Notes on a nanobody interface with a Lactococcus DUF4649 protein

The target is a DUF4649 family protein from Lactococcus, and the sequence used here may be only one domain of it. The binder is a nanobody, a single antibody domain that reaches its target mainly through three loops, CDR1, CDR2 and CDR3. Every structure discussed is a computer prediction, and each outcome is judged from the predicted interface, not from an experiment. Residues in both proteins are numbered sequentially along the chains shown.

Target sequence: MLKLKIRMTNGGTYDDEFENVSEFVSLMLDDFPPMDDADEILDVEIDGEKYEFSGTANELYYELVNKK

Starting binder sequence: QVQLQESGGGLVQAGGSLRLSCATSTHISKRMVMAWFRQAPGKEREFVAVLILIEDSTDYANSVKNRFTISRDNAKNTVYLQMNSLKPEDTAVYYCAAARYDDLPDYRTGDYNWGQGTQVTVSS

In silico complex, binder last:
């Protein structure tokens, strides 16, 4: 279970969840992705544990795809 | 763009129920707004229901309030419209609609990506 807190570039925030890292990586490549590459990632939780990260959704994508 | 395919329409007697389905070509993300509209012969397309995922909220046209329910099943990439206590005036082609939350100033009159429509006919 991957849980994220996202800040949209217009300033609004929301939470979203993904079954796993592989789902997140796949969806970010979709024609209608779950967030914009430039959105800020405010919090990351993987399988109930805080994952230390600071950056954009695109940077998180590349960090997580490299751990697979 | 997202592609939408409605199903579940048909002929039903007044007082009956139908459940419409809208299959989406992509995962239904929190960034999406999903809606149902309908168009009766000789009338303009009118708002029926909206699901605003990021706000975890729904809204309905007054004419269908407490009779219709919009919902989703993300595992199936599907949005539903449960229609209860159907009336002859509910007869219309029902359209599924999708847009990005950020792109919609007004969800009741906004410019959506539209499905092909499914006919619902309620006999008296």
């Amino acid at each position: 279970m991957l849980k994220l807190k996202i800040r949209m570039t217009n300033g609004g925030t929301y939470d979203d969840e993904f079954e796993n890292v592989s789902e997140f990586v796949s969806l970010m490549l979709d024609d209608f992705p779950p967030m914009d590459d430039a959105d800020e990632i405010l919090d990351v939780e993987i399988d109930g544990e805080k994952y230390e990260f600071s950056g954009t959704a695109n940077e998180l994508y590349y960090e997580l795809v490299n751990k697979k | 763009q997202v592609q939408l395919q409605e199903s579940g329409g048909g002929l039903v007697q007044a007082g009956g129920s139908l459940r419409l389905s809208c299959a989406t070509s992509t995962h239904i993300s929190k960034r999406m707004v999903m809606a149902w509209f309908r168009q009766a012969p000789g009338k303009e397309r009118e708002f029926v229901a909206v699901l605003i995922l990021i706000e975890d909220s729904t809204d309905y046209a007054n004419s269908v309030k407490n009779r219709f329910t919009i919902s989703r099943d993300n595992a199936k990439n599907t949005v539903y419209l449960q229609m209860n206590s159907l009336k002859p005036e509910d007869t219309a082609v029902y359209y599924c609609a999708a847009a990005r939350y950020d792109d919609l100033p007004d969800y009741r009159t906004g410019d959506y990506n539209w499905g092909q429509g499914t006919q619902v006919t309620v006999s008296s």

The site on the target combines a greasy surface with a good deal of negative charge. Strand residues Met8, Tyr14 and Phe18 offer hydrophobic or aromatic surface, as do Phe32, Pro33, Pro34 and Met35 in a loop and Leu27 in a helix. Around them lie the acidic residues Asp15, Asp16, Glu17, Glu19, Glu23, Asp30, Asp31, Asp36 and Asp39.

In the starting model, CDR1 does much of the work. Binder Arg31 lies against target Met8 and Tyr14, hydrogen-bonds to Tyr14 and forms salt bridges with Asp36 and Asp39. Binder Met32 rests on target Phe32. From CDR2, binder Ile54 covers Met8 and Tyr14. From CDR3, binder Arg100 contacts target Phe32 and pairs with Asp36, while binder Asp102 sits near Asp36, negative beside negative. This start is the first working design; an edit is carried forward only when the prediction favors it.

1. Were the binder to take on Ile54Glu in CDR2 and Asp102Asn in CDR3, the predicted result would be a loss of binding. The working design stays as it was. Ile54 had covered target Met8 and Tyr14, and Asp102 had sat near target Asp36. The model of this variant is too uncertain for its new contacts to be read. A charged glutamate is probably a poor replacement for isoleucine on a greasy patch, but the two edits cannot be separated here.

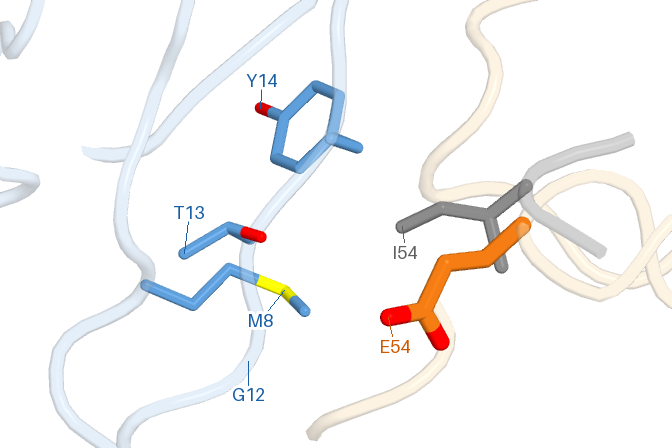
Ile54Glu near target residues Met8, Gly12, Thr13 and Tyr14, with the old side chain gray, the new one orange and the target blue. Each close-up shows one of several predicted models, with close polar atoms joined by dashes; the text follows the consensus of the predictions, so the two can differ.

2. Predicted binding affinity following Arg31Tyr in CDR1 and Arg100Phe in CDR3 turns out much lower. Neither edit is kept. In the working design both arginines pair with target Asp36, and Arg31 also reaches Asp39. The variant's own pose is not reliable enough to show what replaces these contacts. Tyrosine and phenylalanine carry no positive charge, so lost pairing with the acidic residues is a likely reason, with the share of each edit unknown.

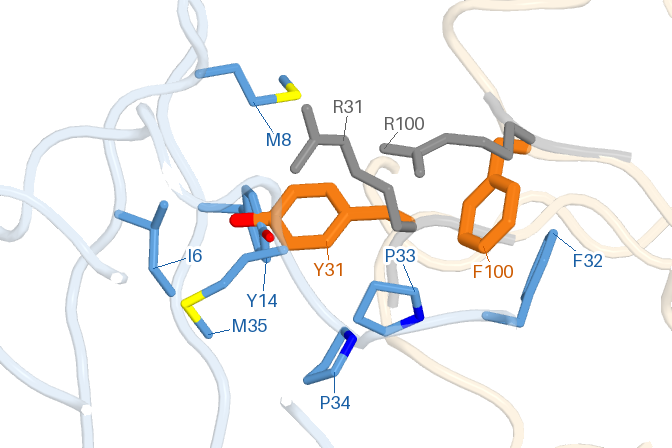
Arg31Tyr and Arg100Phe, laid onto the earlier design's pose, near target residues Met8, Tyr14, Phe32, Pro33 and Met35.

3. With Met32Phe in CDR1 and Ala98Val in CDR3, the modelled hold of the binder on the target tightens. Both edits enter the working design. Met32 had lain on target Phe32; the new Phe32 of the binder covers that residue and Pro34 as well. Ala98 had no steady contact, whereas Val98 now meets target Phe32. Nearby, binder His27 and Ser29 gain hydrogen bonds to Asp16, while Thr26 loses one to Asp30. Added hydrophobic surface around target Phe32 may explain the gain, which belongs to the pair.

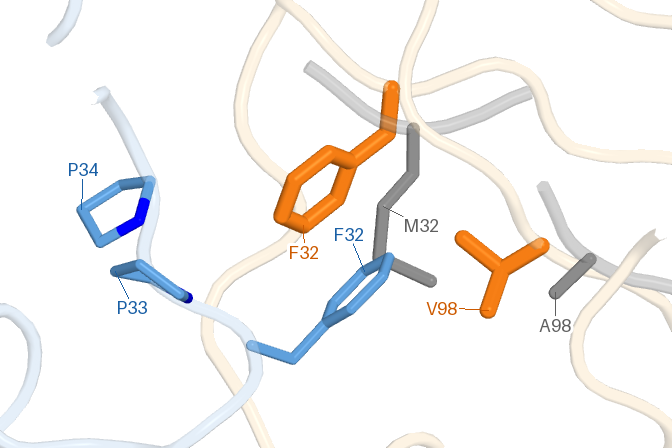
Met32Phe and Ala98Val near target residues Phe32, Pro33 and Pro34.

4. Introducing Ala99Thr into CDR3 of the binder is predicted to increase its affinity for the target. The edit is carried forward. Residue 99 only grazes target Phe32, as alanine and as threonine alike, so its own contacts do not account for the result. Elsewhere, binder Arg31 now meets target Pro34, Tyr101 meets Met8 and Thr26 meets Leu27, while binder Phe32 gives up Pro34. Whether these shifts cause the gain is unclear.

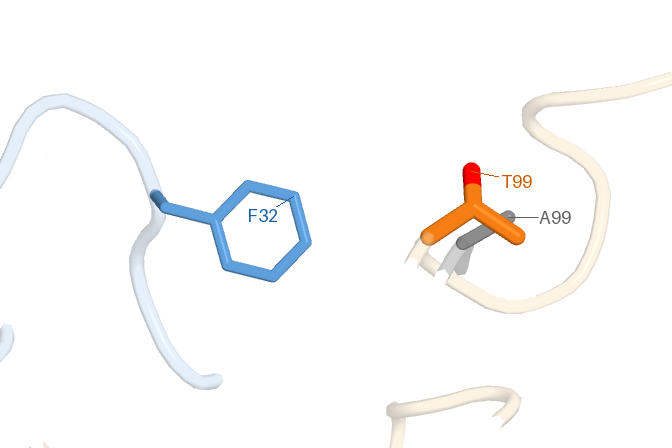
Ala99Thr near target residue Phe32.

5. The computed verdict on Lys30Arg in CDR1 and Ile54Asn in CDR2 is strongly reduced binding. The working design is unchanged. Lys30 had lain along target Tyr14 and Asp16, its backbone hydrogen-bonded to Asp16; Arg30 keeps only the contact with Tyr14. Ile54 had covered Met8 and Tyr14, while Asn54 just grazes Met8. Asparagine is polar and offers less greasy surface, a plausible part of the loss, though Lys30Arg may contribute too.

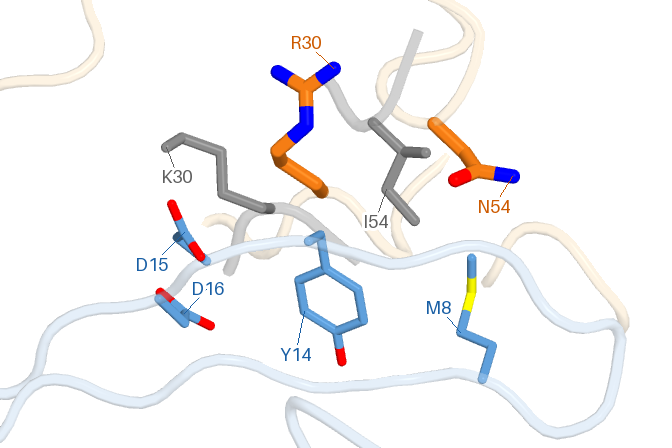
Lys30Arg and Ile54Asn near target residues Met8, Tyr14, Asp15 and Asp16.

6. Were the binder to take on Phe32Trp in CDR1, the predicted result would be a loss of binding. The phenylalanine stays. Both side chains are aromatic, and both lie on target Phe32. The differences appear around them: binder Arg31 loses its contact with Pro34, and Asp102 trades a hydrogen bond to Asn10 for a place near the like-charged Asp36. Tryptophan's greater bulk may disturb its neighbors, but the contacts do not prove it.

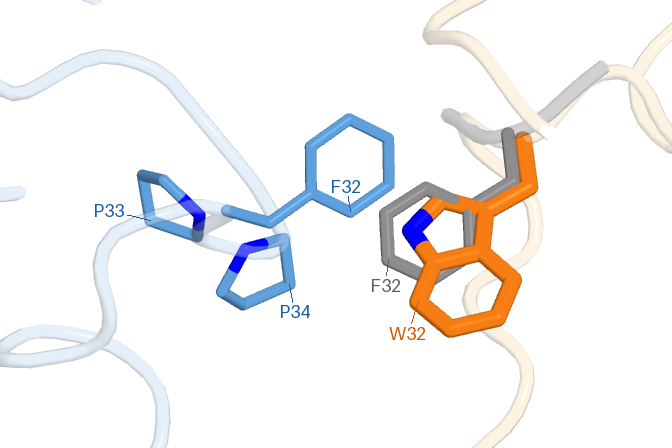
Phe32Trp near target residues Phe32, Pro33 and Pro34.

7. Predicted binding affinity following His27Asn and Ser29His, both in CDR1, turns out higher. Both are carried forward. His27 had hydrogen-bonded to target Asp16 and the backbone of Glu17, and touched Phe18 and Leu27. Asn27 instead hydrogen-bonds to Glu19 and Glu23. Ser29 had hydrogen-bonded to Asp16 and the backbone of Pro34; His29 bonds to Asp16 and Glu23 and also lies against Phe18 and Pro34. The larger histidine probably helps by combining polar and ring contacts, but the gain belongs to both edits.

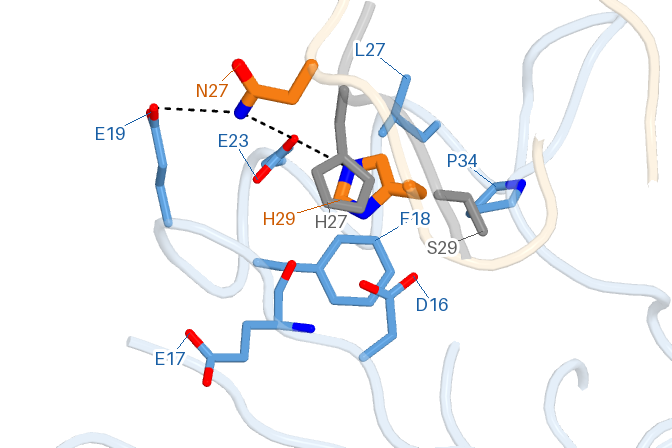
His27Asn and Ser29His near target residues Asp16, Phe18, Glu19, Glu23 and Pro34.

8. With Asn27Arg in CDR1, the modelled hold of the binder on the target loosens. Asparagine is retained. Asn27 had hydrogen-bonded to target Glu19 and Glu23. Arg27 forms a salt bridge with Glu23 and its side chain hydrogen-bonds to the backbone of Glu17, but the link to Glu19 is gone. Binder His29 also loses its hydrogen bond to Glu23. A new charge pair evidently need not improve the whole; the larger arginine may upset an arrangement that suits asparagine.

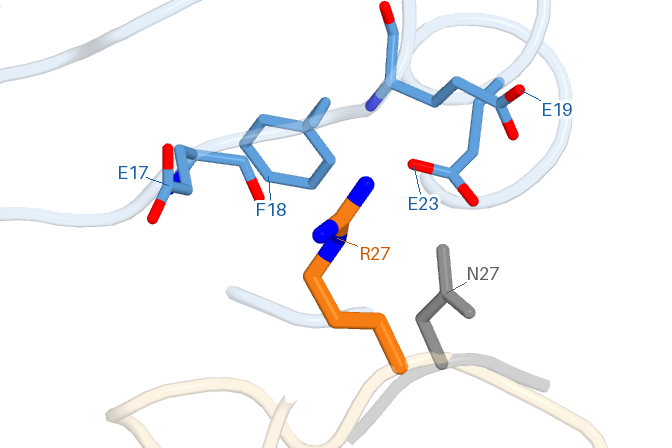
Asn27Arg near target residues Glu17, Phe18, Glu19 and Glu23.

9. Introducing His29Ser and Phe32Val into CDR1 of the binder is predicted to decrease its affinity for the target greatly. Neither edit is kept. His29 had hydrogen-bonded to target Asp16 and Glu23 and touched Phe18 and Pro34; Ser29 keeps only Pro34. Binder Phe32 had covered target Phe32 and Pro34, and Val32 keeps only the former. Both replacements are smaller, and lost contact surface is a reasonable explanation, although the damage cannot be divided between them.

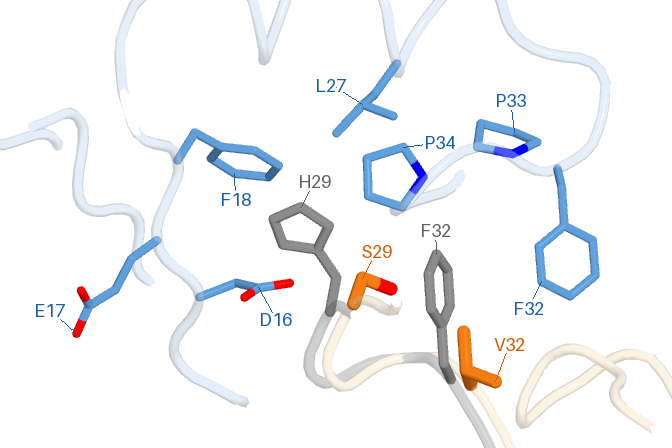
His29Ser and Phe32Val near target residues Asp16, Phe18, Phe32 and Pro34.

10. The computed verdict on Arg31Ile in CDR1 is strongly reduced binding. The arginine stays. Ile31 still lies against target Met8, Tyr14 and Pro34, just as Arg31 did. What disappears is the hydrogen bond to Tyr14 and the salt bridges with Asp36 and Asp39. With the greasy contacts kept, the missing positive charge is the likeliest reason for the fall.

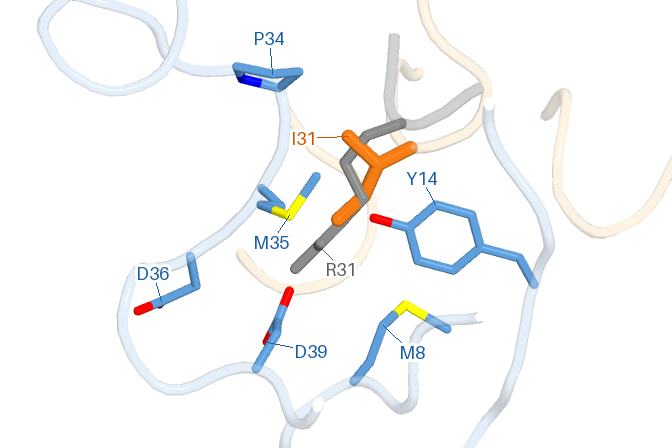
Arg31Ile near target residues Met8, Tyr14, Pro34, Asp36 and Asp39.

11. Were the binder to take on Asn27His and Lys30Arg, both in CDR1, the predicted result would be a severe loss of binding. The working design remains in place. Asn27 had hydrogen-bonded to target Glu19 and Glu23, whereas His27 merely brushes Glu23. Arg30 still lies against Tyr14 and Asp16, but lacks the hydrogen bonds Lys30 made, through its side chain to the backbone of Asp15 and through its own backbone to Asp16. Fewer polar links to an acidic surface may underlie the result; the edits are not separated.

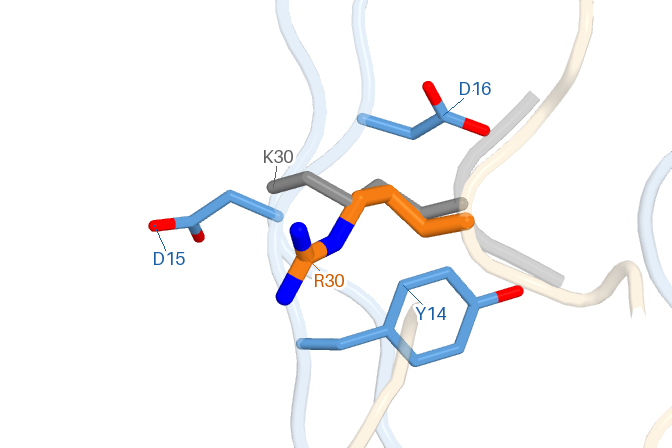
Lys30Arg near target residues Tyr14, Asp15 and Asp16.

12. Predicted binding affinity following His29Glu in CDR1 turns out much lower. Histidine is retained. His29 had hydrogen-bonded to target Asp16 and Glu23 and lain against Phe18 and Pro34. Glu29 keeps the contact with Pro34 but now sits close to Asp16. Two negative charges repel each other, which probably explains much of the loss.

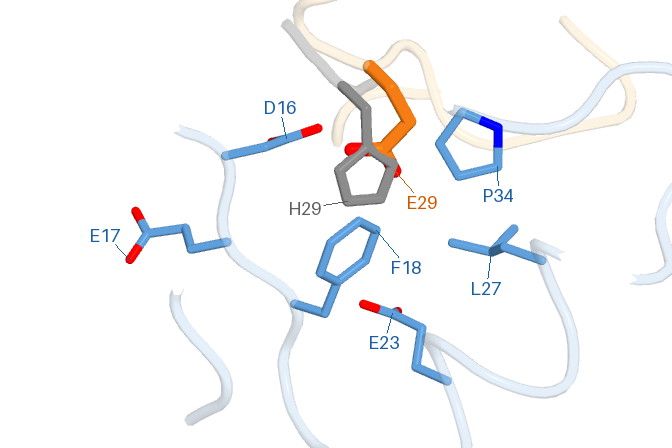
His29Glu near target residues Asp16, Phe18, Glu23 and Pro34.

13. With Phe32Asn in CDR1 and Asp102Asn in CDR3, the modelled hold of the binder on the target loosens. Neither edit enters the working design. Binder Phe32 had covered target Phe32 and Pro34, but Asn32 only skims target Phe32. Asn102 leaves the neighborhood of Asp36 and lightly touches Met8 and Asn10. Binder His29 also loses its contacts with Asp16. Replacing an aromatic ring with a small polar group is a likely weakness, though this variant alone cannot assign the blame.

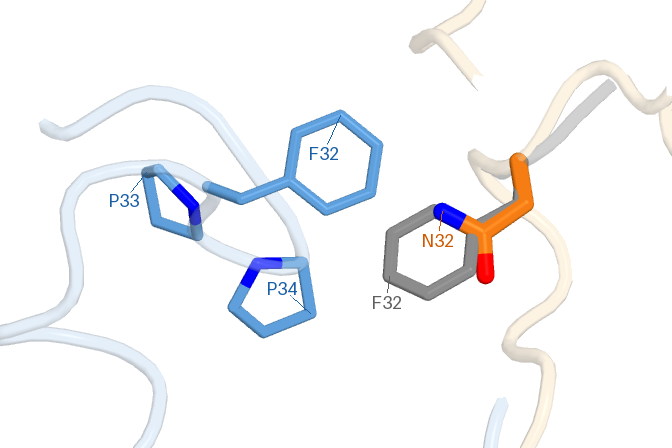
Phe32Asn near target residues Phe32, Pro33 and Pro34.

14. Introducing Arg31Ser in CDR1 and Ile54Trp in CDR2 into the binder is predicted to decrease its affinity for the target greatly. Both are set aside. Ser31 touches target Tyr14 and its side chain hydrogen-bonds to the backbone of Pro34, but the salt bridges with Asp36 and Asp39 are lost. Trp54 keeps Ile54's contacts with Met8 and Tyr14 and adds Gly12. Extra aromatic contact does not rescue the variant, and the missing charge at position 31 is a plausible cause.

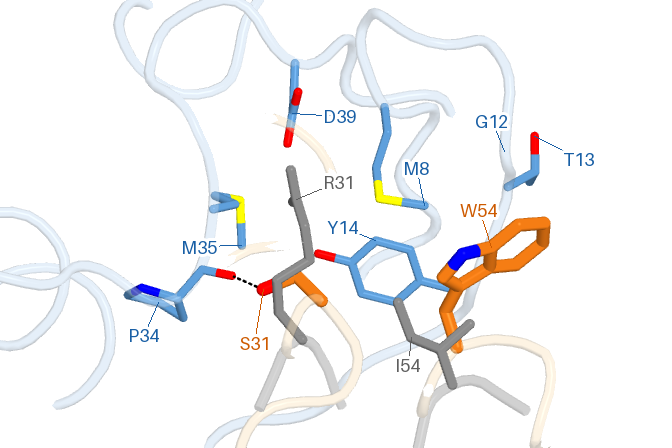
Arg31Ser and Ile54Trp near target residues Met8, Gly12, Tyr14, Pro34 and Asp39.

15. The computed verdict on Lys30Gly in CDR1 is reduced binding. Lysine stays. Gly30 keeps the backbone hydrogen bond to target Asp16, which needs no side chain. It loses the contact along Tyr14 and the side-chain hydrogen bond to the backbone of Asp15. Binder Asn27, His29 and Arg31 each lose a hydrogen bond as well. The missing side chain, with its length and positive charge, probably accounts for the drop.

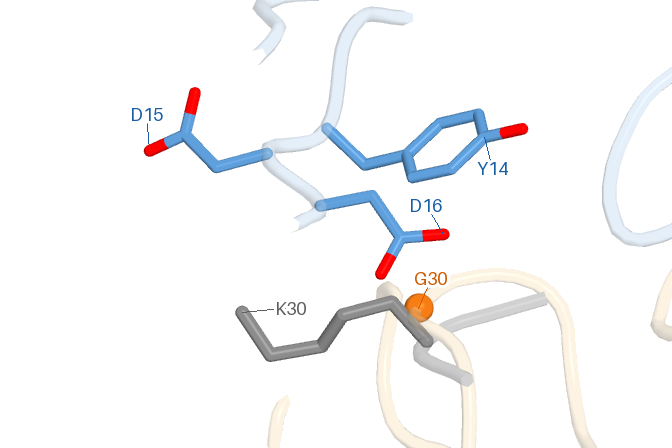
Lys30Gly near target residues Tyr14, Asp15 and Asp16.

16. Were the binder to take on Arg31Gly in CDR1, the predicted result would be a loss of binding. The arginine remains. Gly31 only grazes target Tyr14 and Pro34, and the contact with Met8 and the salt bridges with Asp36 and Asp39 vanish. Loss of both charge and bulk fits the outcome. Yet the fall is less severe than with Arg31Ile, which kept more contact, and the contacts do not explain that difference.

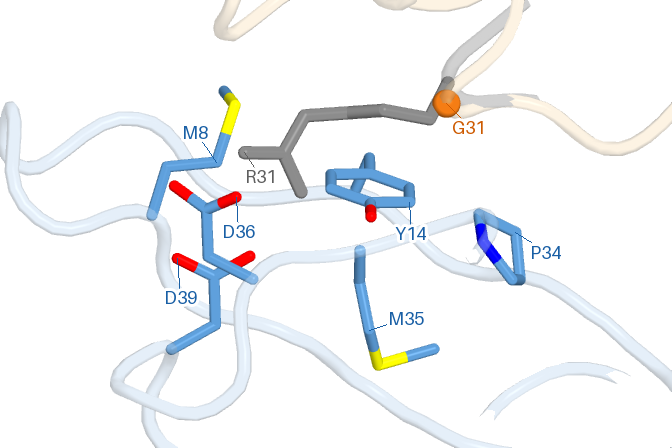
Arg31Gly near target residues Met8, Tyr14, Pro34, Asp36 and Asp39.

17. Predicted binding affinity following Asp102Asn in CDR3, now on its own, turns out higher. The edit is carried forward. Asp102 had sat close to target Asp36; Asn102 lightly touches Met8 and Asn10 instead. Binder Arg31 loses its hydrogen bond to Tyr14 but keeps its salt bridges. Removing a negative charge from an acidic neighborhood likely eases repulsion. The result also shows that Phe32Asn was the harmful partner in the earlier pairing of these edits.

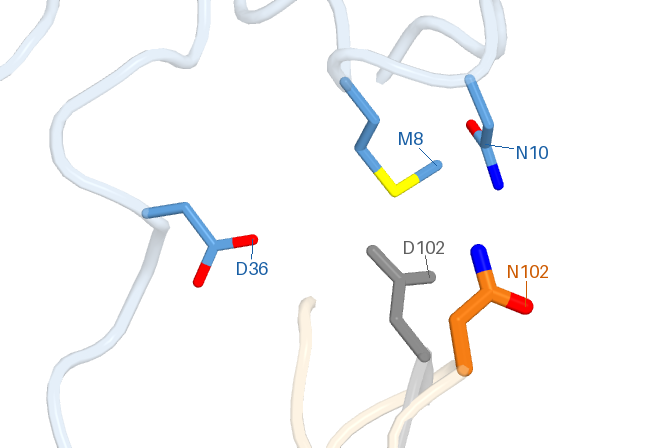
Asp102Asn near target residues Met8, Asn10 and Asp36.

18. With Arg31Glu and Phe32Val, both in CDR1, the modelled hold of the binder on the target loosens greatly. Neither is kept. Glu31 still lies against target Met8 and Tyr14, adds Met35 and hydrogen-bonds to Tyr14. However, it replaces the salt bridges with a negative charge close to Asp39. Val32 stays on target Phe32. Reversing the charge at position 31 is the likelier problem, but Phe32Val may share in it.

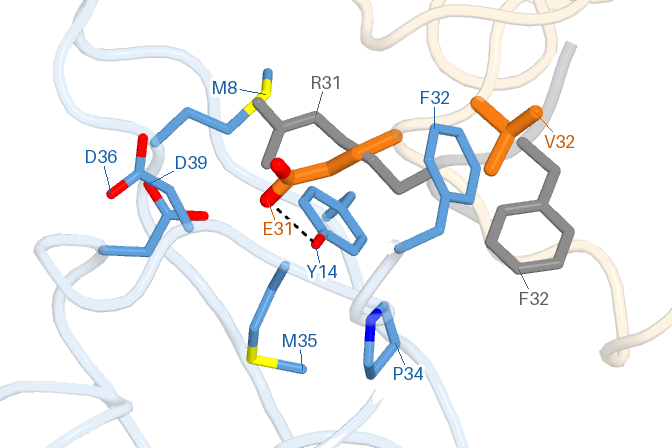
Arg31Glu and Phe32Val near target residues Met8, Tyr14, Phe32, Met35 and Asp39.

19. Introducing Arg100Ser into CDR3 of the binder is predicted to decrease its affinity for the target greatly. The arginine stays. Arg100 had lain on target Phe32, hydrogen-bonded through its side chain to the backbone of Pro33 and paired with Asp36. Ser100 merely grazes Phe32 and Pro33. Serine is short and uncharged, so losing the salt bridge and the reach of arginine probably explains the result.

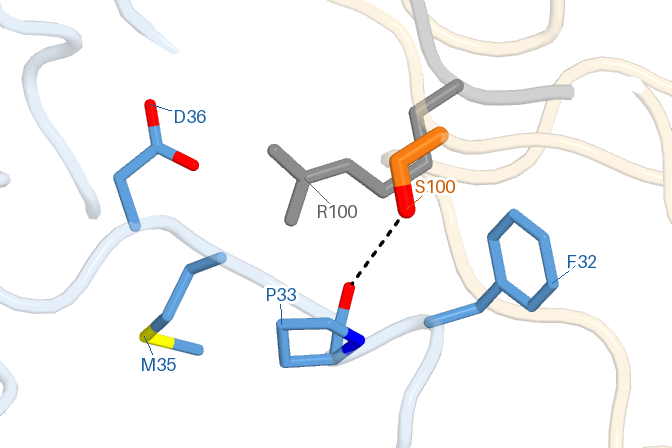
Arg100Ser near target residues Phe32, Pro33, Met35 and Asp36.

The best design overall is the one formed when Asp102Asn joined the earlier favored edits. It differs from the start by His27Asn, Ser29His, Met32Phe, Ala98Val, Ala99Thr and Asp102Asn, and its predicted binding is far better than the start's.

Final binder sequence: QVQLQESGGGLVQAGGSLRLSCATSTNIHKRFVMAWFRQAPGKEREFVAVLILIEDSTDYANSVKNRFTISRDNAKNTVYLQMNSLKPEDTAVYYCAVTRYNDLPDYRTGDYNWGQGTQVTVSS

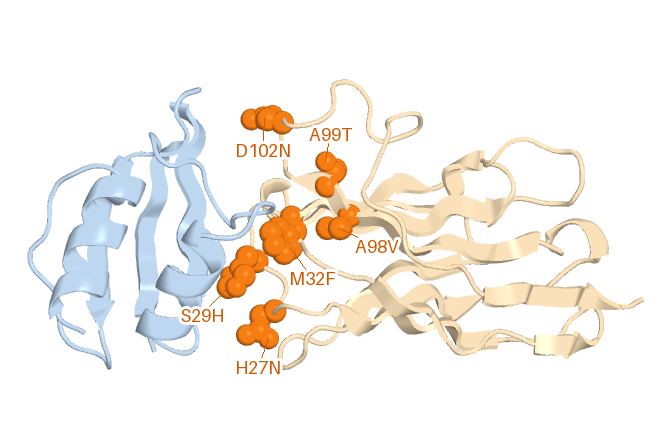
The whole final complex, with the target pale blue, the binder pale orange and the side chains that differ from the start shown as orange spheres.

What does this target want from a binder? The predictions favor positive charge facing its acidic residues and hydrophobic side chains on its greasy ones. Arginine at 31 and 100 supplies the charge near Asp36, with Arg31 also reaching Asp39. No replacement tried at either position was favored, and Arg31Ile and Arg100Ser, each tested alone, were both very costly.

At position 32, phenylalanine suits target Phe32; tryptophan and asparagine were disfavored, and valine appeared only in losing pairs. Val98 adds to the same patch, though its gain came together with Phe32. Isoleucine at 54 suits Met8 and Tyr14, but its replacements were all tested alongside other edits, so that lesson is less certain.

Along the acidic edge, the predictions favor asparagine at 27, histidine at 29 and lysine at 30. Arginine at 27, glutamate at 29 and glycine at 30 each did worse alone. Arginine at 30 failed only in company, so its own effect remains open. Asparagine at 102 is preferred to aspartate, while the benefit of threonine at 99 is still unexplained.

Above all, avoid placing negative charge beside the target's acidic residues, and avoid giving up the arginines for greasy contact alone. A new salt bridge is no guarantee either, as Asn27Arg shows: an edit has to suit its neighbors as well as its partner.